The target is the iron-sulfur cluster assembly protein CyaY from Alteromonadales.

Target sequence: MALDHSQYHQLADAVLDHITATIDDADLDLDYEQAGNVLELECADDSQIIINKQEAMNQIWVATKFGGFHFSYEEGEWKDDRSGVELYGFLAEAITKQGGEVIRF

Starting binder sequence: PSKNEFMEMIREKYENAKKAHEEVMKAKNYDELEKRVDVFFEHFFDYLDTVEEIKKEMKNKEIEELADELLNKLWEFMKKIIEKYKEILRKMNQ

Predicted structure:
């Protein structure tokens, strides 16, 4: 069953809110900017990670130095549509690989 | 495909994203901005996917250098998109 508009935004916004709250609570060399449907993470080496809400696809898209990923909500988790990797674990690993910081979402 | 053909594919995908970015910068209001940013992301992710597939097909230093150079430009476009959002949202609050 596809998510309706309200369900999608509730779930997707919860993801972005959790990411920013976790970063705010951590004392890491990792910053972010948020505007519209876009959350940009800035790593210590000036590299970026982009997290973007894609309502038309009911997905969260993530661009890293290593490629682009498309996460769909499946049974309480957000999973990449190609690899099946779970979003929070993937993002934590990407942040470490790009900027060296260790974080858990 | 040859090395030169793969490099041309990378350039073409980059140009699609660059042209989409130029349209983002022309947006006059939030609705236009949001739609044009969606188009930019479609091309940006198409670029990322294309480069990933090419690297699987051919390990080549020139391909990697081109892809990294153009990716850096795409990341600079992202910084400008964030500033464009701030500009449009500020104008809406005036």
């Amino acid at each position: 069953m596809a998510l309706d508009h309200s369900q999608y935004h509730q779930l997707a916004d919860a993801v972005l809110d959790h990411i920013t709250a976790t970063i705010d609570d951590a004392d890491l060399d990792l910053d972010y900017e948020q505007a519209g449907n876009v959350l940009e993470l800035e790593c210590a080496d000036d590299s970026q990670i982009i997290i973007n809400k894609q309502e038309a696809m009911n997905q969260i898209w993530v661009a890293t130095k290593f490629g682009g990923f498309h996460f769909s909500y499946e049974e309480g988790e957000w999973k990449d549509d190609r690899s099946g990797v779970e979003l929070y674990g993937f993002l934590a690993e990407a942040i470490t690989k790009q900027g060296g910081e260790v974080i858990r979402f | 495909p040859s090395k030169n053909e793969f490099m041309e594919m990378i350039r073409e995908k980059y140009e699609n994203a660059k042209k989409a970015h130029e349209e983002v910068m022309k947006a006059k209001n939030y609705d236009e901005l949001e739609k044009r940013v969606d188009v930019f992301f479609e091309h940006f992710f198409d670029y990322l996917d294309t480069v990933e597939e090419i690297k699987k097909e051919m390990k080549n230093k020139e391909i990697e250098e081109l892809a990294d150079e153009l990716l850096n430009k795409l990341w600079e476009f992202m910084k400008k998109i964030i500033e464009k959002y701030k500009e449009i949202l500020r104008k809406m609050n005036q």

Every structure and binding outcome here is a prediction from a modeled interface, not a measurement.

## Trial 1: Glu34Gln and Tyr85Gln

In the starting binder, the first template, Glu34 hydrogen-bonds to target Asn37 and Tyr85 rests on target Ala35 and Gly36. With glutamine at both positions, predicted binding is weaker. Gln34 only grazes the target, while Gln85 hydrogen-bonds to the Ala35 backbone but leaves Gly36. Either change could be responsible.

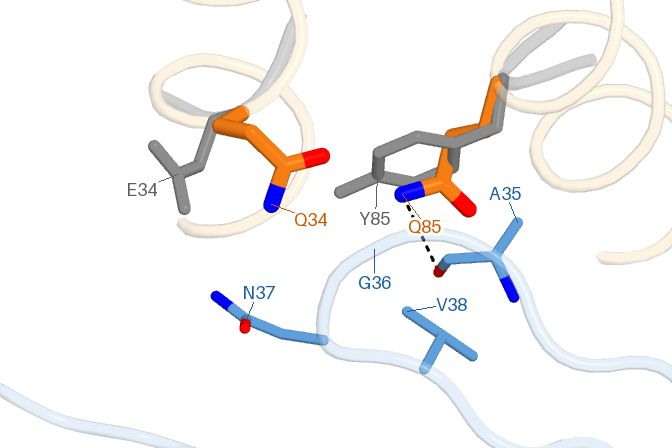
Glu34Gln and Tyr85Gln, with old side chains gray, new ones orange, and target Ala35 through Val38 blue. The close-ups each come from a single predicted structure, whose polar contacts are dashed; a bond that most other predictions lack is treated as absent in the text.

## Trial 2: Tyr85Thr

Threonine replaces the binder ring that covers target Ala35 and Gly36. The change is predicted to be neutral, and the template stays. Thr85 still touches Ala35, as binder Lys86 now does, so a large ring seems dispensable here.

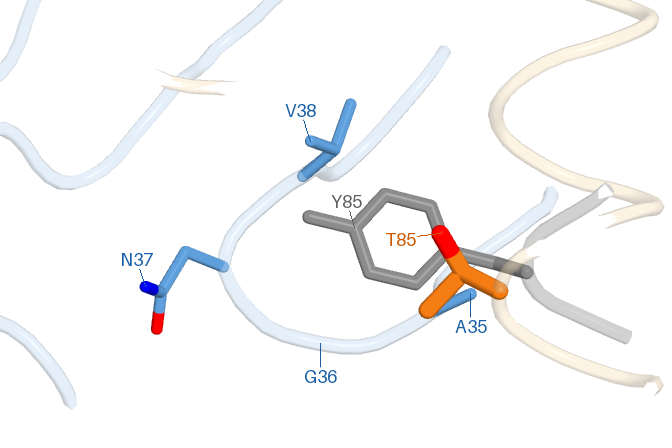
Tyr85Thr beside target Ala35 through Val38.

## Trial 3: Leu48Tyr

Leu48, on the binder's second helix, sits against target Ala63. With tyrosine there, the design is expected to be a much weaker binder. Tyr48 instead meets target Gly67 and hydrogen-bonds to the backbone of target Thr64. The longer, rigid side chain probably fits poorly where leucine sat, despite the added bond.

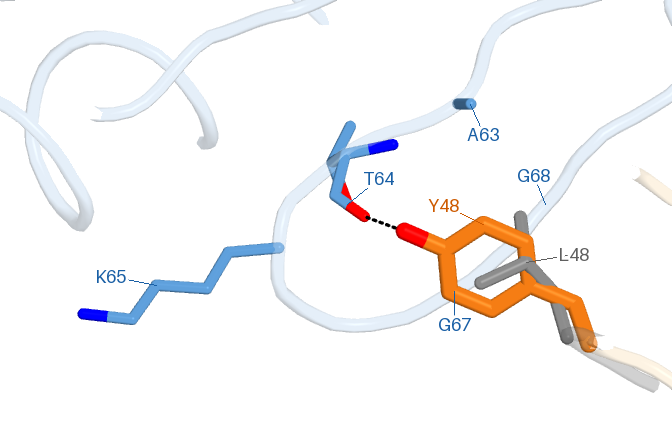
Leu48Tyr near target Ala63, Thr64 and Gly67.

## Trial 4: Phe41Lys and Phe45Leu

Binder Phe41 lies on target Val38, Ile50 and Asn52, while binder Phe45 meets target Trp61, Val62, Ala63, Gly68 and His70. Replacing both makes the design far less likely to bind, by the model. It cannot be placed reliably on the target, leaving its contacts unknown. Losing two rings and bringing a charge to nonpolar strand residues may undo the interface's center.

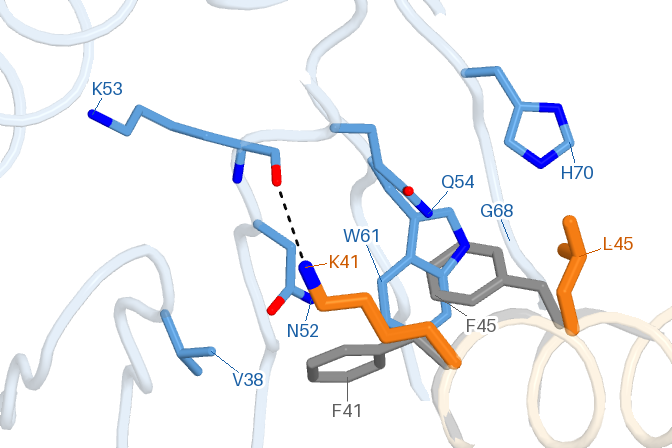
Phe41Lys and Phe45Leu with target Val38, Asn52, Trp61 and His70.

## Trial 5: Tyr85Phe

This change removes the hydroxyl from the binder ring over target Ala35 and Gly36. Predicted binding is about the same, and the template keeps tyrosine. Phe85 makes both contacts, suggesting that the hydroxyl adds little.

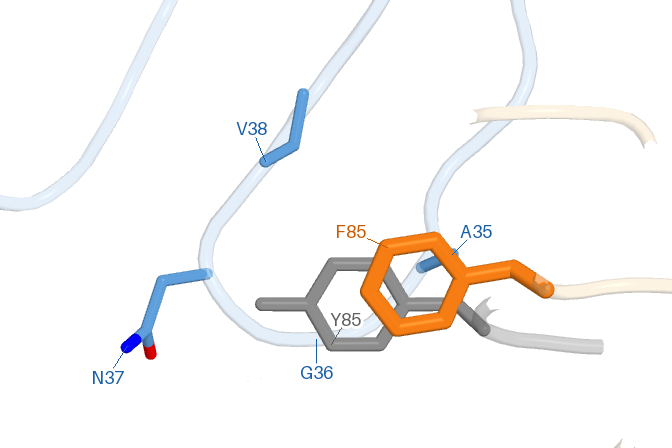
Tyr85Phe beside target Ala35 through Val38.

## Trial 6: Phe41Glu

An acid replaces the binder ring on target Val38, Ile50 and Asn52. The variant is predicted to bind more weakly. Glu41 hydrogen-bonds to Asn52 but loses the two hydrophobic contacts, the likely cost. Binder Glu83 also comes near target Glu33, which may add repulsion.

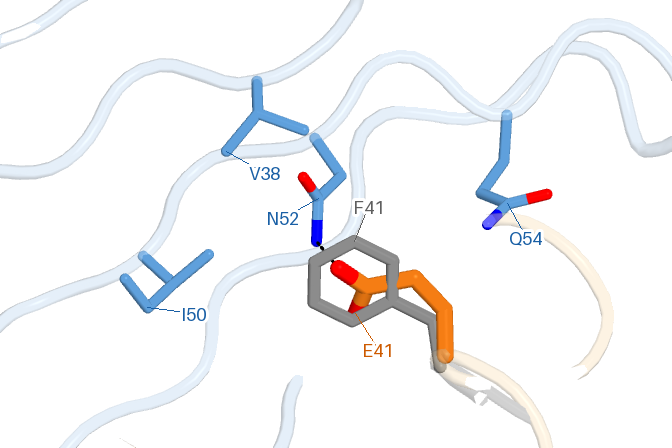
Phe41Glu with target Val38, Ile50, Asn52 and Gln54.

## Trial 7: Met78Phe

Met78, on the binder's third helix, touches target Ile50. Phenylalanine here is predicted to be deleterious. The ring keeps Ile50 and adds target Val38 and Glu40, so the contacts alone do not explain the result. Rigid bulk may crowd the interface.

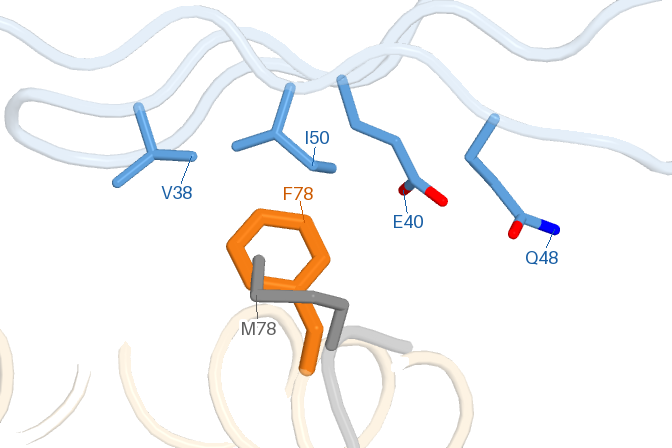
Met78Phe among target Val38, Glu40, Gln48 and Ile50.

## Trial 8: Leu48Ala and Tyr85Phe

The binder's leucine on target Ala63 is shortened, and its tyrosine on target Ala35 and Gly36 loses the hydroxyl. Predicted binding is much weaker. Ala48 only brushes target Gly68, Phe85 keeps its contacts, and binder Glu34 loses its bond to target Asn37. Since Tyr85Phe alone appears neutral, lost packing at binder position 48 is the likely cause.

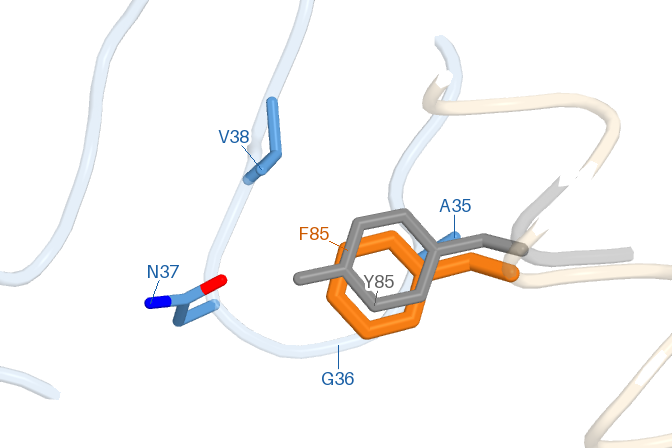
Tyr85Phe with target Ala35 through Val38.

## Trial 9: Phe45His

Binder Phe45 spans target Trp61, Val62, Ala63, Gly68 and His70. Histidine in its place is predicted to be beneficial and enters the template. His45 keeps most of that packing and hydrogen-bonds to His70, so a flat ring with polar atoms seems to suit this site. Elsewhere, binder Asp49 gains a bond to the Gly68 backbone, while binder Trp75 shifts off target Ile50 and Ala63.

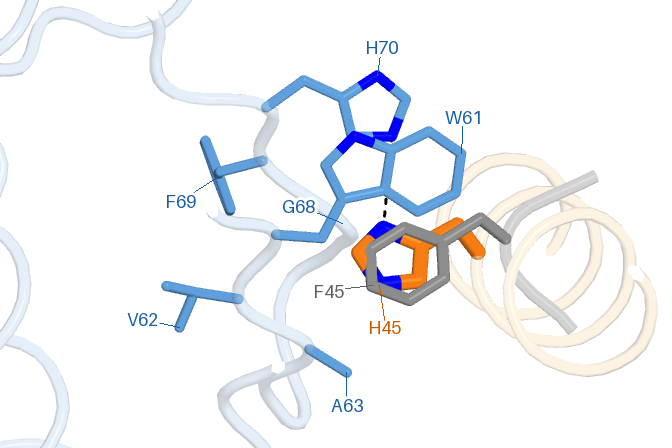
Phe45His among target Trp61, Ala63, Gly68 and His70.

## Trial 10: Glu23Lys and Glu34Ala

Glu23, on the binder's first helix, has no lasting target contact; binder Glu34 bonds to target Asn37 but lies near the like charge of target Glu55. The pair of changes is predicted to be neutral and is not kept. Lys23 stays clear of the target, and Ala34 scarcely reaches Asn37. Relief from repulsion may offset the lost bond.

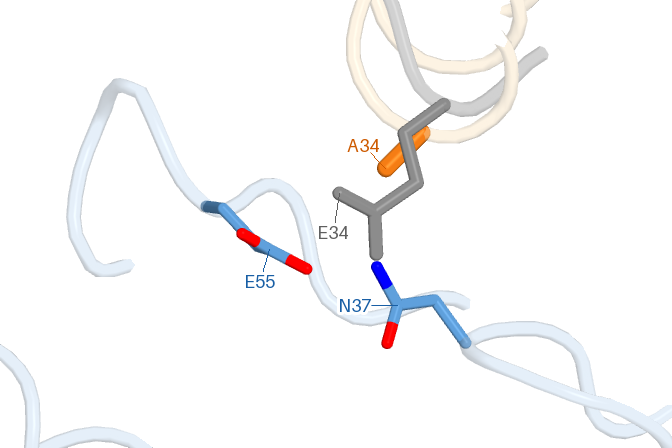
Glu34Ala near target Asn37 and Glu55.

## Trial 11: Trp75His

Binder Trp75 contacts target Ser47, Gln48 and Lys65, with a backbone hydrogen bond to Gln48. Histidine leaves predicted binding about level, so the template stands. His75 touches and hydrogen-bonds to Gln48, while binder Phe44 picks up target Ile50. Tryptophan's full bulk appears unnecessary.

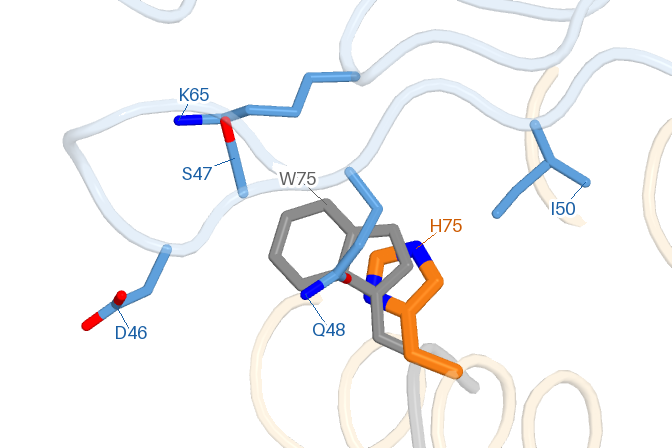
Trp75His with target Ser47, Gln48, Ile50 and Lys65.

## Trial 12: Trp75Phe

The same binder tryptophan, on target Ser47, Gln48 and Lys65, becomes phenylalanine. This design is predicted to bind more tightly and becomes the template. Phe75 retains the backbone bond to Gln48 and reaches target Ile50, which probably suits a compact nonpolar ring. Binder Glu52 also regains a salt bridge to target Arg82, though binder Asp49 loses its bond to target Gly68.

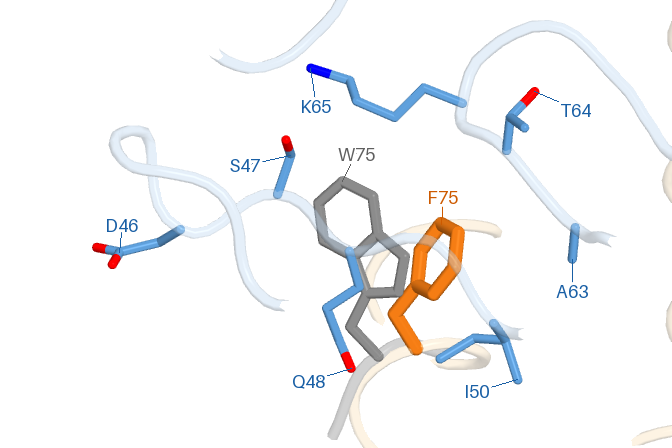
Trp75Phe with target Gln48, Ile50, Ala63 and Lys65.

## Trial 13: Phe41Trp and Asp49Asn

Binder Phe41 now touches target Val38, Ile50, Asn52 and Trp61, and binder Asp49 forms a salt bridge with target Arg82. The double variant is expected to be a weaker binder. Trp41 keeps the same partners, Asn49 offers Arg82 only a hydrogen bond, and binder Asp38 loses hold of target Gln54. The larger ring, the missing charge or both may be at fault.

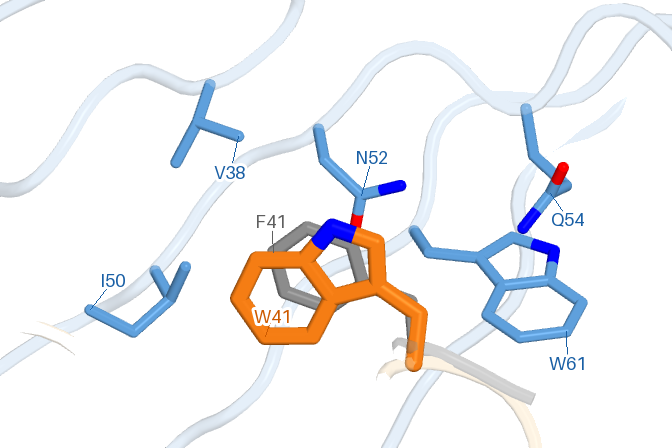
Phe41Trp among target Val38, Ile50, Asn52, Gln54 and Trp61.

## Trial 14: Met78Ala and Leu89Ile

On the binder's third helix, Met78 meets target Ile50 and Leu89 has no consistent target partner. With both changed, predicted binding is stronger, and both enter the template. Ala78 still touches Ile50, while Ile89 just skims target Gly36. Binder Phe75, Lys79 and Lys86 gain contacts with target Ala63, Glu40 and Ala35, respectively. A small residue at 78 may let the helix settle closer, consistent with Met78Phe, but neither change is tested alone.

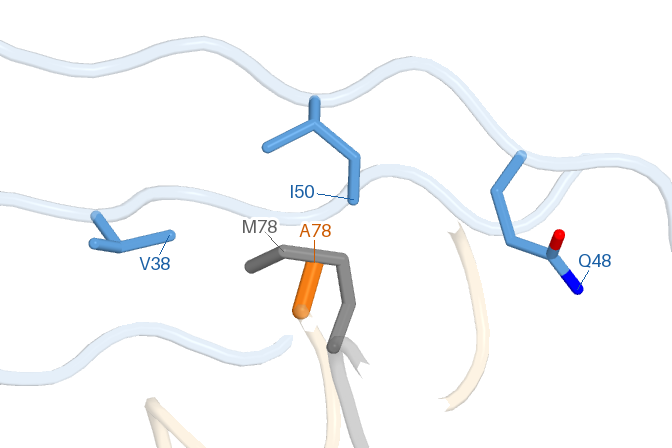
Met78Ala near target Val38, Gln48 and Ile50.

## Trial 15: Phe75Met

Binder Phe75 lies against target Gln48, Ile50, Ala63 and Thr64. Methionine is predicted to be neutral, and phenylalanine stays. Met75 keeps all these partners except Ala63, suggesting that a flexible nonpolar chain can do much of the ring's job.

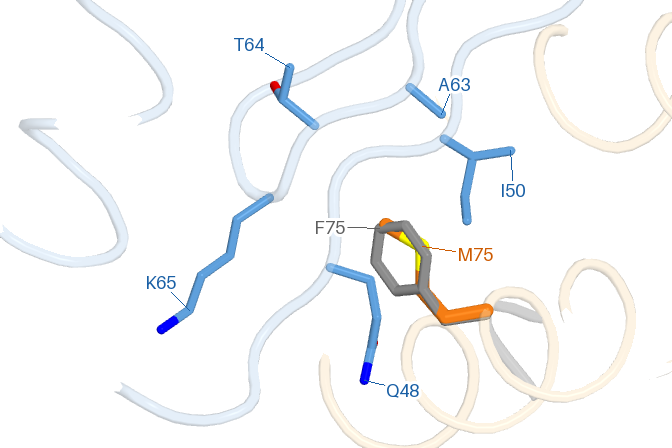
Phe75Met with target Gln48, Ile50, Ala63 and Thr64.

## Trial 16: Tyr30Leu

Binder Tyr30 only grazes the target loop at Gly36 and Asn37. With leucine, predicted binding is essentially unchanged, and the template stays. Leu30 makes no lasting target contact, and binder Glu34 loses its bond to Asn37, so this edge seems to contribute little.

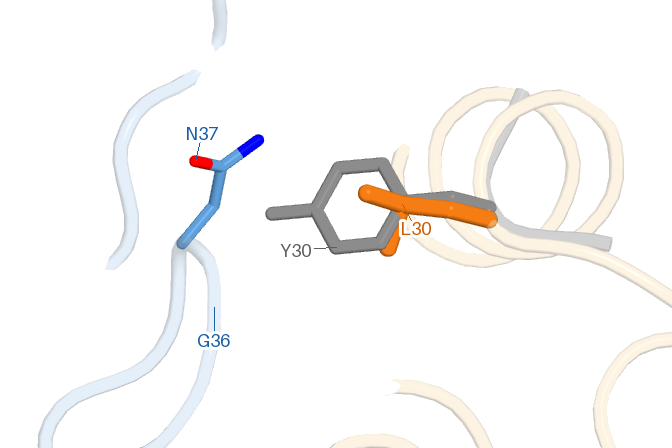
Tyr30Leu near target Gly36 and Asn37.

## Trial 17: His45Arg and Leu48Arg

Binder His45 bonds to target His70 and covers target Trp61 through Ala63 and Gly68; binder Leu48 rests on target Ala63, Gly67 and Gly68. With two arginines, the design is predicted to bind far more weakly. Arg45 touches only Trp61 and His70, without the hydrogen bond, and Arg48 only Gly67. Long, charged chains probably cannot reproduce the close fit around Ala63, though their separate costs are unknown.

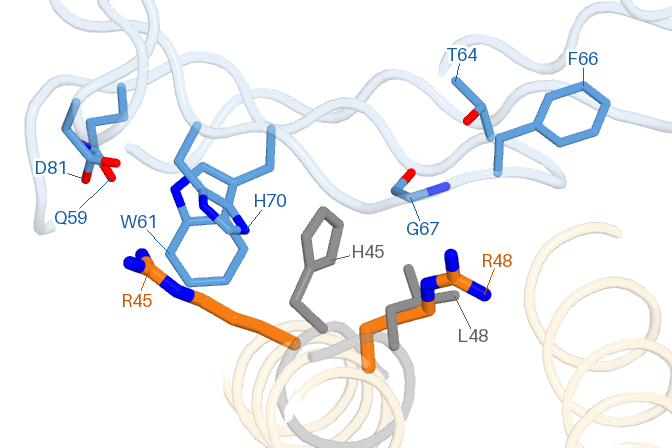
His45Arg and Leu48Arg with target Trp61, Gly67 and His70.

## Trial 18: Tyr30Trp and Tyr85Arg

Binder Tyr30 brushes target Gly36 and Asn37, while binder Tyr85 covers target Ala35, Gly36 and Val38. Together the changes are predicted to be deleterious. Trp30 finds no steady partner, and Arg85 leaves Gly36 while bonding to the Ala35 backbone. Binder Phe41 also loses target Trp61. The resemblance to Gln85 hints that long polar chains fit poorly here, but neither is tested alone.

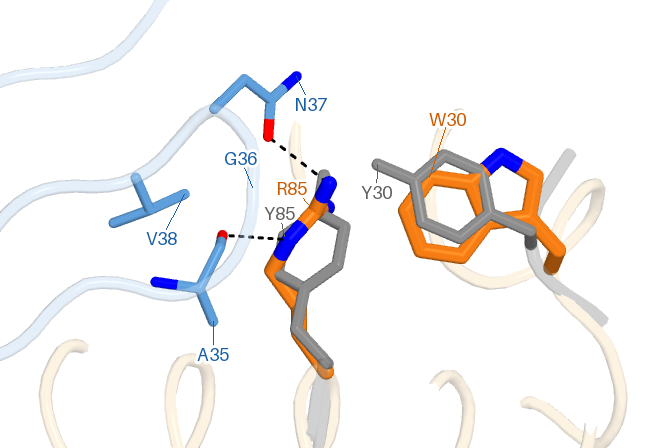
Tyr30Trp and Tyr85Arg beside target Ala35 through Val38.

## What the predictions favor

The best design comes from trial 14 and carries Phe45His, Trp75Phe, Met78Ala and Leu89Ile. It is predicted to bind far more tightly than the starting binder, with a confidently modeled interface.

Final sequence: PSKNEFMEMIREKYENAKKAHEEVMKAKNYDELEKRVDVFFEHFHDYLDTVEEIKKEMKNKEIEELADELLNKLFEFAKKIIEKYKEIIRKMNQ

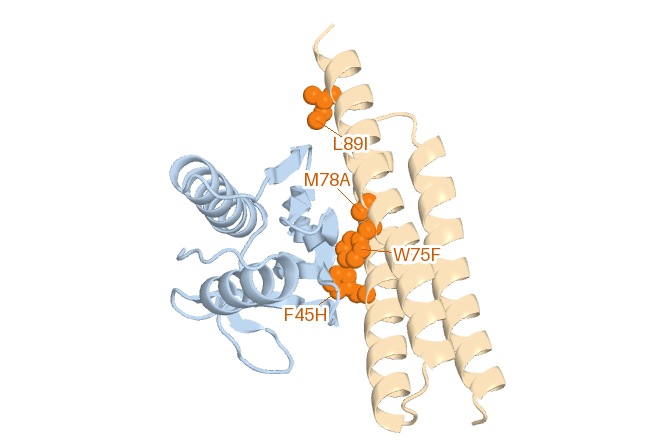
The final complex, with the target pale blue, the binder pale orange, and side chains that differ from the start as orange spheres.

The predictions favor two binder helices fitted closely against the target's strands, with binder positions 41, 45 and 48 carrying the center. They prefer phenylalanine at 41, over target Val38 and Ile50; histidine at 45, packing on target Trp61 and bonding to target His70; and leucine at 48, over target Ala63. On the binder's third helix, they favor phenylalanine or methionine at 75 and probably a small residue at 78.

Around this center, binder Asp49, Lys79 and Lys86 form salt bridges with target Arg82, Glu42 and Glu33, respectively, though no trial isolates their value. The rim looks more forgiving: binder position 85 accepts tyrosine, phenylalanine or threonine, and position 30 accepts leucine.

The predictions argue against charged residues at the binder's three central positions, much larger or smaller residues at 48, and a bulky ring at 78. A new hydrogen bond looks most useful when the packing around it survives.